The target was a YlxR domain-containing protein from Bacillota: MKKKTPPMRICVGCGELCNKKEMLRIVASPEGTIAIDRTGKAAGRGAYIEPKAECFETAYKAKRLERSLKRAVSADIYENLKAELGLNEAE

The starting binder was a nanobody, numbered sequentially along its chain: QVQLQESGGGLVQPGGSLRLSCAASGRSFSNYDMSWFRQAPGKEREFVAVAEGNGGRTFYADSVQGRFTVSRDDAKNTVYLQMNSLKPEDTAVYYCAIDIIENGRRTEEYWGQGTQVTVSS

Computed backbone of the complex, before any changes:
């Protein structure tokens, strides 16, 4: 029996294929609303990011959510993402 | 060596038009999305428009929808941004960008050097 390949998506931070279950999904709805999708079921174009400071910083600086979602992404969305990834915590 | 070179920027009055070009060299980019971003003084770089590779769709930021048109000429390895009904708020350095995604991975990312667009009052 062949091993099943887990569902893989590009991490917008590092650009590598990663297990989508290990990443946070950001979705652009058909109506144009951008939100963090904790269910994995929200309709729309999705982008994925690993919960790592390095991946967040790279995605922010290179505007990788905008490039992946093909929409403008507000600073508020990036701040919400940073918080959801746990990157506001002190050492 | 891959290089992106923007051109076509300049000074224009409100209501005017400009057409930007971004010529890519070093390889063919017909399969990859070609994007425009801009950065105004003191602000973050922001998405403007994208033309998908392989004859796909175009997408625009809400702030430019209906005024700007992105297009591409793959034979010339070039993406264009036609900017109409320009406003002082469109003043920025405009950059083109290309993402290279191969075998499900982003292998390279390119930015141009930018071209200045100034819409004077």
């Amino acid at each position: 029996m062949k091993k099943k390949t887990p569902p893989m998506r590009i991490c917008v931070g590092c650009g590598e294929l990663c297990n989508k279950k290990e990443m946070l999904r950001i979705v652009a709805s058909p109506e144009g609303t951008i939100a963090i999708d904790r269910t994995g079921k929200a309709a729309g174009r999705g982008a994925y990011i690993e919960p790592k400071a390095e991946c967040f910083e790279t995605a922010y600086k290179a505007k990788r959510l905008e490039r992946s979602l093909k929409r403008a992404v507000s600073a508020d969305i990036y701040e919400n993402l940073k918080a959801e990834l746990g990157l506001n915590e002190a050492e | 060596q891959v290089q992106l070179q923007e051109s076509g920027g300049g000074l224009v009055q409100p209501g005017g038009s400009l057409r930007l070009s971004c010529a890519a060299s070093g390889r063919s980019f017909s399969n990859y999305d070609m994007s425009w971003f801009r950065q105004a003084p003191g602000k973050e770089r922001e998405f403007v428009a994208v033309a998908e590779g392989n004859g796909g769709r175009t997408f625009y930021a809400d702030s430019v929808q209906g005024r700007f048109t992105v297009s591409r000429d793959d034979a010339k390895n070039t993406v264009y941004l036609q900017m109409n009904s320009l406003k002082p708020e469109d003043t920025a350095v405009y950059y083109c960008a290309i993402d290279i995604i191969e075998n499900g991975r982003r292998t390279e990312e390119y930015w141009g050097q930018g071209t200045q667009v100034t819409v004077s009052s």

All structures and binding effects described here were predicted by computation, and none was measured.

Relative to the starting design, the first incumbent, T107L was predicted to give a roughly equivalent binder and was not kept. Neither threonine nor leucine at this CDR3 position held a steady contact with the target, so the added hydrophobic surface apparently went unused.

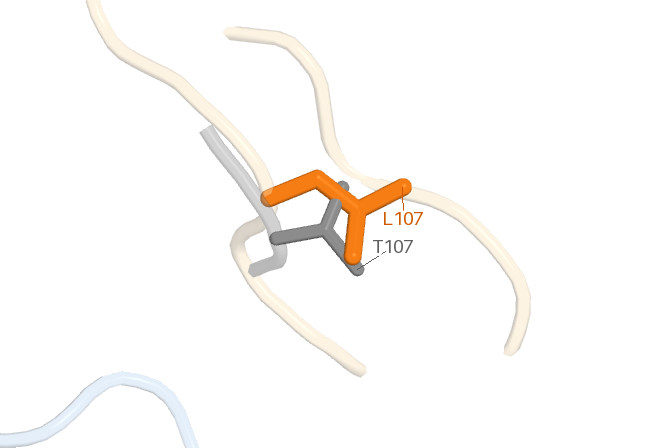
T107L is shown with no target residue near enough to draw; in close-ups, old side chains are gray, new ones orange and target residues blue. Here and below, any dashes link polar atoms that lie close in one sampled model; only those that persist from model to model count as bonds in the text.

With D99E/R105V/E109Q in CDR3, predicted affinity fell far below the incumbent's. Binder D99 had formed a salt bridge with target R67, R105 with target E16, and E109 with target R64 and R67. The variant, which could not be placed reliably, lengthened one charged side chain and neutralized the others, but their separate effects were unresolved.

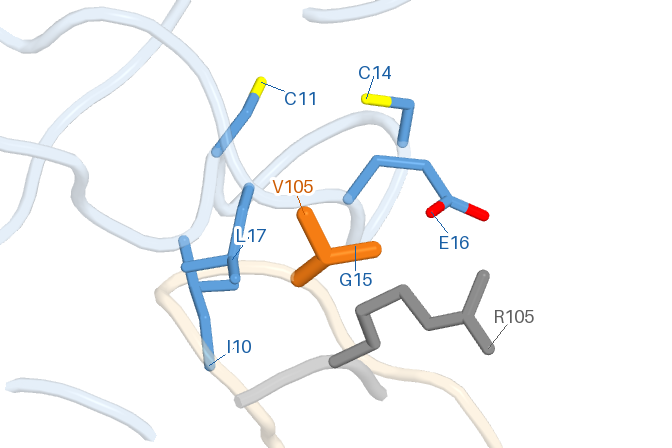
R105V is overlaid on the incumbent's pose beside target I10, G15, E16 and L17.

The E52F variant was expected to bind far more weakly than the incumbent. In CDR2, E52 had lain against target K70 and paired with its charge. No dependable binding mode emerged with phenylalanine, which could plausibly cover the lysine's hydrocarbon stem but offered no negative charge for its tip.

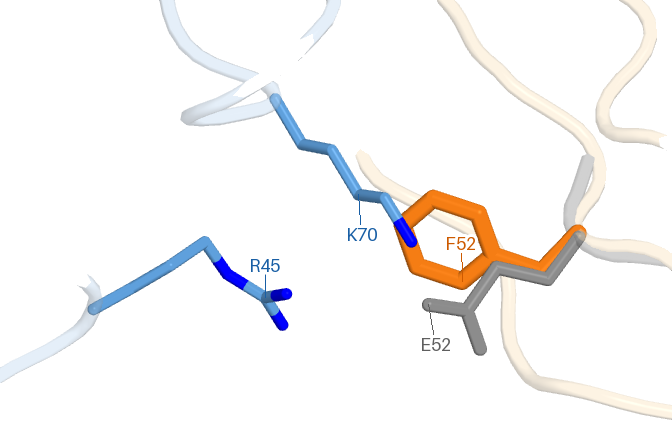
E52F is overlaid on the incumbent's pose near target R45 and K70.

Swapping in V50K left a much weaker binder in the predictions. This CDR2 valine had also rested against target K70. The variant's position was uncertain, but a longer, positive side chain here would probably crowd and repel the target lysine.

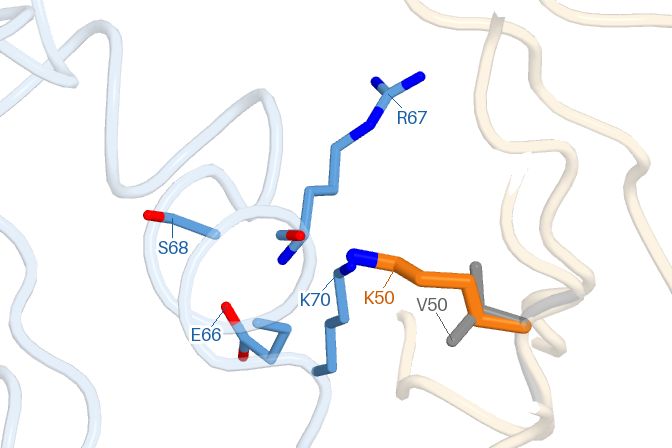
V50K is superimposed on the incumbent's pose with target E66, R67, S68 and K70.

Compared with the incumbent, I101L made an about equally good binder in the model and was not adopted. The CDR3 isoleucine had touched target I10, whereas leucine made no lasting contact. Binder R105 picked up contact with I10, possibly compensating, while binder E109 lost its packing against target R67.

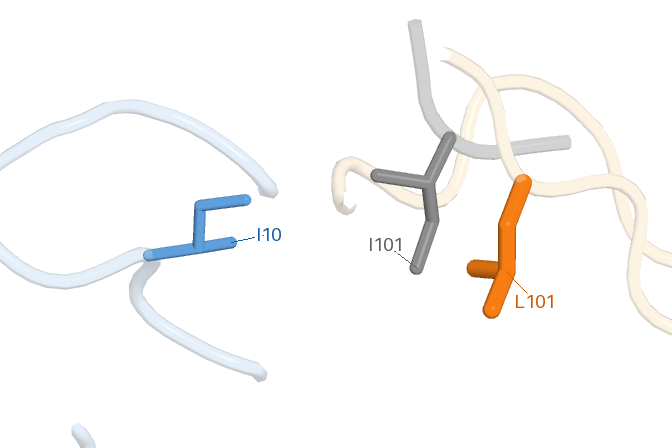
I101L is shown with target I10.

For R106E, computed affinity was lower than the incumbent's. In CDR3, R106 had made a backbone hydrogen bond with target G15 and leaned on target G15 and R64. Reversing its charge might have relieved repulsion from R64, yet no reliable complex resulted. The arginine's packing or its influence on the loop may have mattered more than that repulsion.

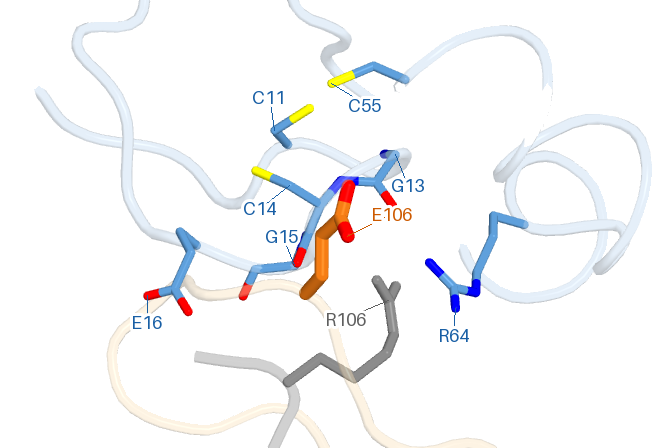
R106E is overlaid on the incumbent's pose near target G15, E16 and R64.

E52F/F59H/G104N was expected to bind much less tightly than the incumbent. The CDR2 residues E52 and F59 had both flanked target K70, while G104 in CDR3 only grazed target I10 and L17. The variant had no well-defined placement. E52F had been very damaging alone and could account for the loss, leaving the other mutations unjudged.

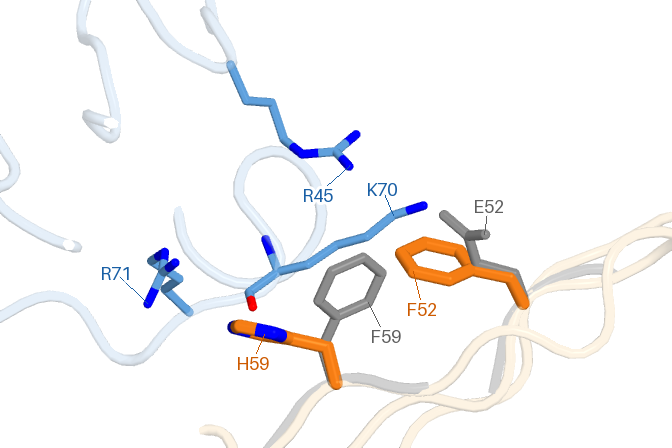
E52F and F59H are superimposed on the incumbent's pose with target R45, K70 and R71.

Introducing S28T/F29L/E109D produced a stronger predicted binder, which became the incumbent. In CDR3, D109 preserved the salt bridges to target R64 and R67 and now packed against both, where glutamate had packed only against R67. Binder R106 also came near the like charge of R67. Positions 28 and 29 in CDR1 had no stable target contact before or after. A closer fit of the shorter acid was plausible, but indirect help from CDR1 could not be excluded.

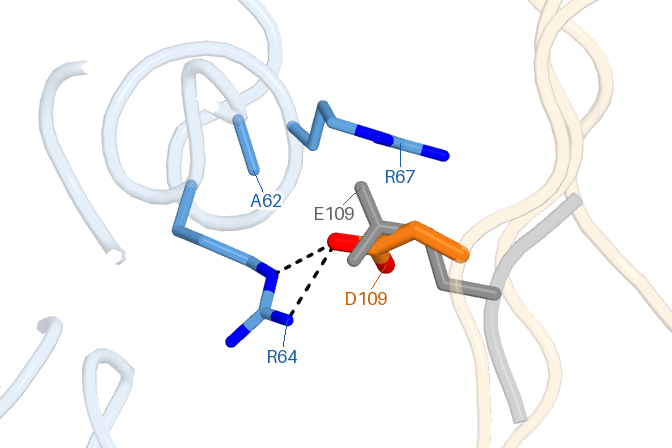
E109D is shown with target A62, R64 and R67.

Relative to the new incumbent, D33Y made a far poorer binder in the model. The CDR1 aspartate had formed a salt bridge with target K70. Tyrosine instead lay against target R67 and K70 and hydrogen-bonded to the R67 backbone. Further contacts appeared with target K63, R67 and S68, but binder R105 lost its salt bridge to target E16 and binder R106 its backbone bond to target G15. The new contacts apparently could not repay the lost polar pairings.

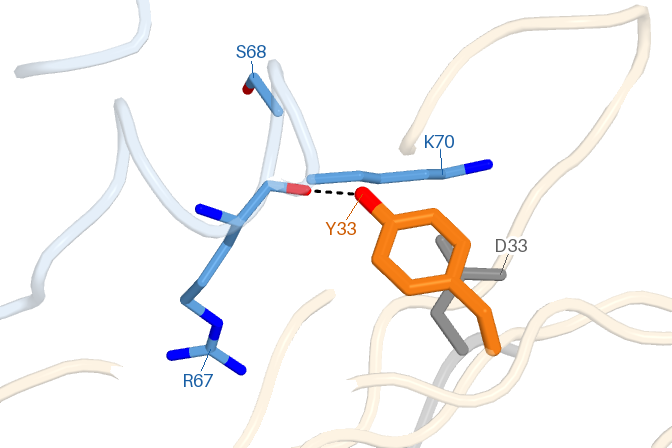
D33Y is shown with target R67, S68 and K70.

With F59W/G104T/R106S, predicted affinity dropped sharply from the incumbent's. The mutations enlarged the ring beside target K70, added a side chain near target I10 and L17, and removed the arginine that had rested on target G15 and R64. No trustworthy complex was obtained, and the loss could not be assigned to any one change.

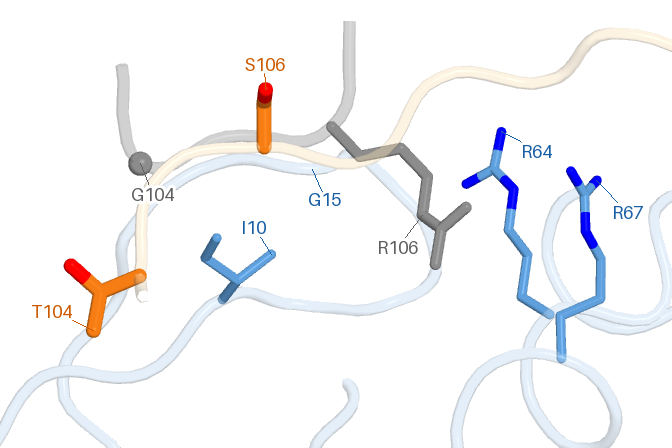
R106S and G104T are shown with target I10, G15, R64 and R67.

The A97Y variant was expected to bind far more weakly than the incumbent. At the base of CDR3, A97 had only brushed target R67. The variant could not be positioned with confidence, perhaps because an aromatic ring did not fit where a methyl group had been.

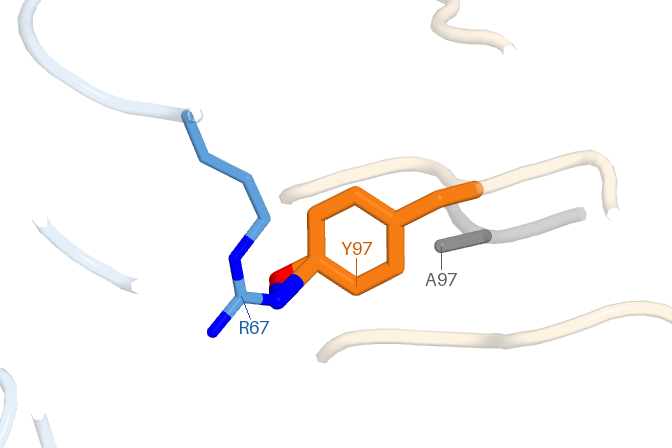
A97Y is shown with target R67.

Swapping in N54G left predicted binding about level with the incumbent's, and the mutation was not retained. Neither residue at this CDR2 position engaged the target consistently, which probably explained why the side chain was dispensable.

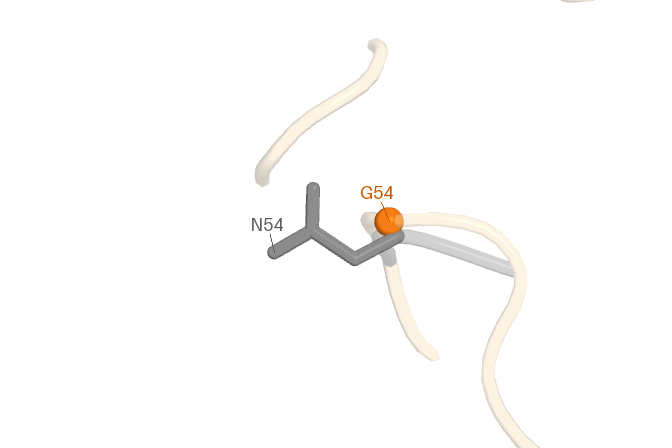
N54G is shown with no target residue near enough to draw.

Against the incumbent, A97D was predicted to make a much poorer binder. The alanine's slight contact with target R67 might have suggested room for a salt bridge, but aspartate yielded no convincing complex. Together with A97Y, this pointed to a confined site suited to a small, uncharged residue.

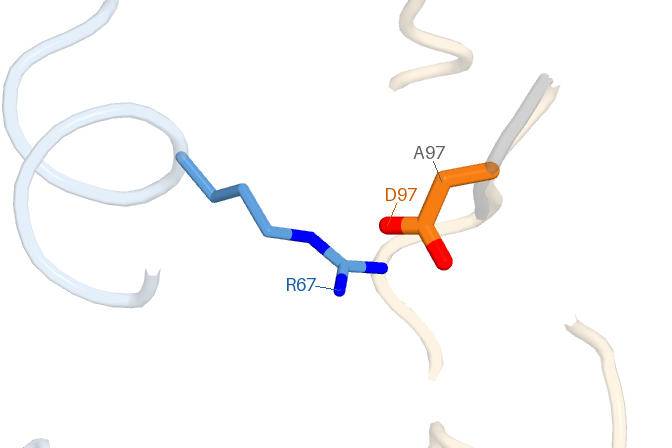
A97D is overlaid on the incumbent's pose beside target R67.

For D33Y/E52Q/I98W, computed affinity was greatly reduced relative to the incumbent. The variant lost both acids that had paired with target K70 and enlarged CDR3 residue 98, whose backbone had hydrogen-bonded to target R67. Its binding mode was unresolved. D33Y alone had already caused a large loss, so the contributions of the other mutations remained unknown.

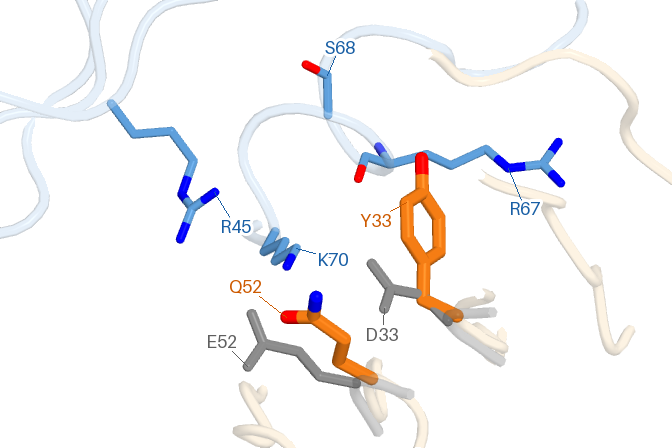
E52Q and D33Y are superimposed on the incumbent's pose with target R45, R67, S68 and K70.

The D109Y variant was expected to bind more tightly than the incumbent, and replaced it. Tyrosine gave up the salt bridges to target R64 and R67 but still packed against both, as aromatic rings often do with arginine. The surrounding CDR3 contacts also shifted. Binder R105 and T107 formed backbone-to-backbone hydrogen bonds with target L17 and G15, respectively, and the backbone of binder Y110 bonded to target R67. Meanwhile, R105 released target E16, and binder R106 lost its bond to G15. The ring's packing and the new backbone pairing may together have outweighed the lost charge interactions.

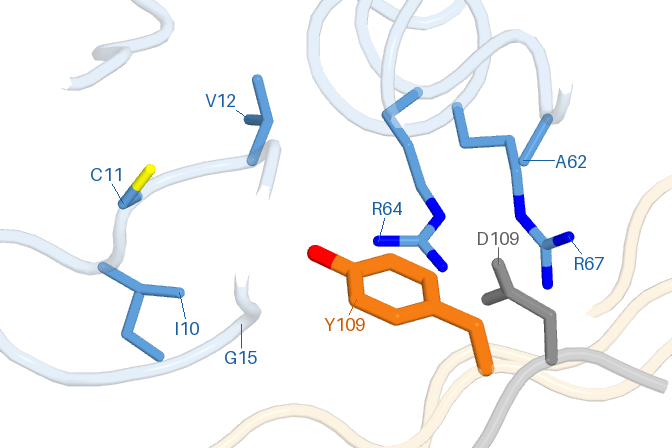
D109Y is shown with target V12, G15, A62, R64 and R67.

Introducing I98V/Y109R/Y110I gave a far weaker predicted binder than this incumbent. Binder I98 and Y110 had held target R67 through their backbones, while Y109 lay against target R64 and R67. No reliable arrangement was found. An arginine at 109 probably repelled those of the target, although the accompanying mutations could also have disturbed the loop.

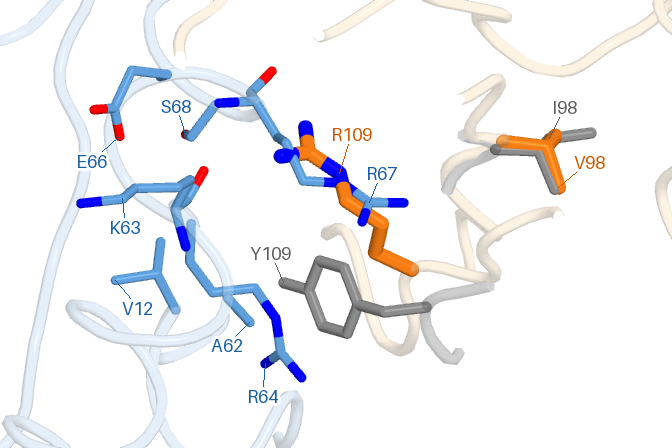
Y109R and I98V are overlaid on the incumbent's pose near target A62, R64 and R67.

Relative to the incumbent, E52S made a much poorer binder in the predictions. By this stage, binder E52 formed salt bridges with both target R45 and K70. Serine, short and neutral, gave no settled complex. Since a large and a small replacement had both fared badly, the missing carboxylate was the likeliest common cause.

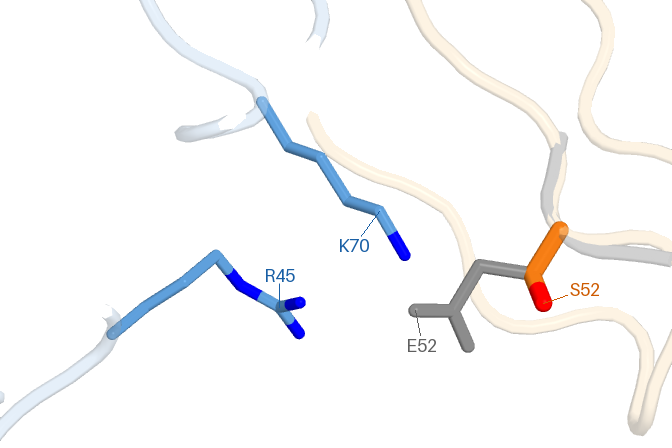
E52S is superimposed on the incumbent's pose with target R45 and K70.

With G104K, predicted affinity was essentially unchanged, and the incumbent stayed. The CDR3 glycine had skimmed target I10 and L17, and lysine made only marginal contact with L17. The long side chain presumably found room at the edge of the interface without adding anything useful.

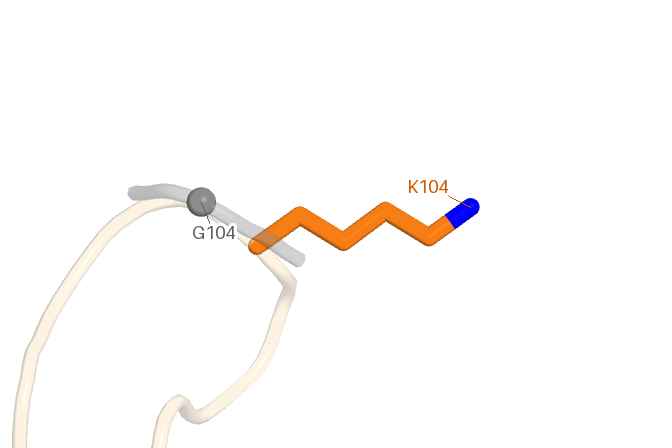
G104K is shown with no target residue near enough to draw.

D99N/T107K/Y110F was expected to bind far less tightly than the incumbent. Binder D99 had formed a salt bridge with target R67, while T107 and Y110 had made backbone hydrogen bonds to target G15 and R67, respectively. The variant could not be placed with confidence. Removing an acid and adding a lysine near a basic surface offered a plausible explanation, though none of these mutations was tested alone.

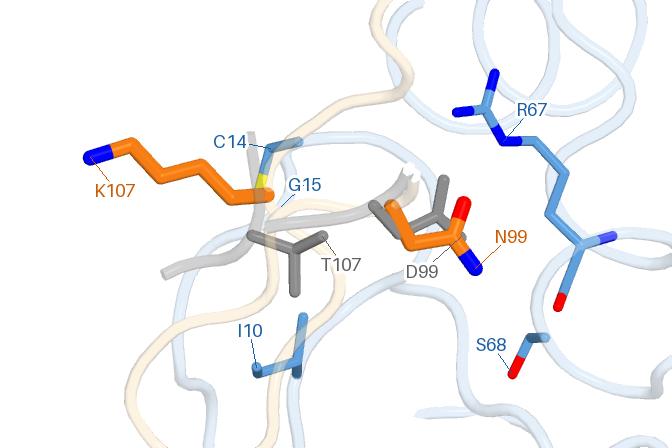
T107K and D99N are overlaid on the incumbent's pose near target I10, G15 and R67.

The best design overall carried S28T/F29L/E109Y relative to the start and was predicted to bind far better than it, with moderate confidence in the modelled interface. Its sequence was: QVQLQESGGGLVQPGGSLRLSCAASGRTLSNYDMSWFRQAPGKEREFVAVAEGNGGRTFYADSVQGRFTVSRDDAKNTVYLQMNSLKPEDTAVYYCAIDIIENGRRTEYYWGQGTQVTVSS

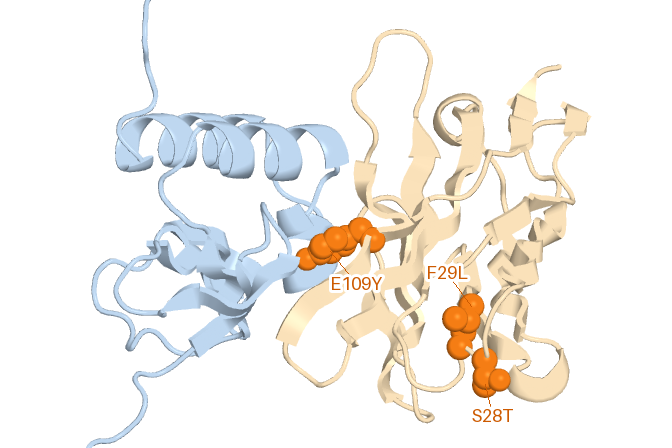
The final complex is shown with the target in pale blue, the binder in pale orange and the side chains that differ from the start as orange spheres.

Overall, the predictions favored a binder that surrounded the target's basic residues with acids and nonpolar surfaces. Target K70 called for acids at binder positions 33 and 52, the latter also reaching target R45, with F47, V50 and F59 supplying packing. Target R67 was held by binder F37, the acid D99 and the backbones of residues 98 and 110. At binder position 109, facing target R64 and R67, an acid served but tyrosine was preferred, and it came with backbone pairing between CDR3 and target G15 and L17.

The individual mutations tried at binder positions 54, 101, 104 and 107 made little difference. The predictions favored keeping alanine at 97 and arginine rather than glutamate at 106, and avoiding loss of the acids at 33 and 52, lysine at 50, and bulk or negative charge at 97. Less certainly, because the evidence came from combined mutations, they also argued against altering D99 or placing a positive charge at 109.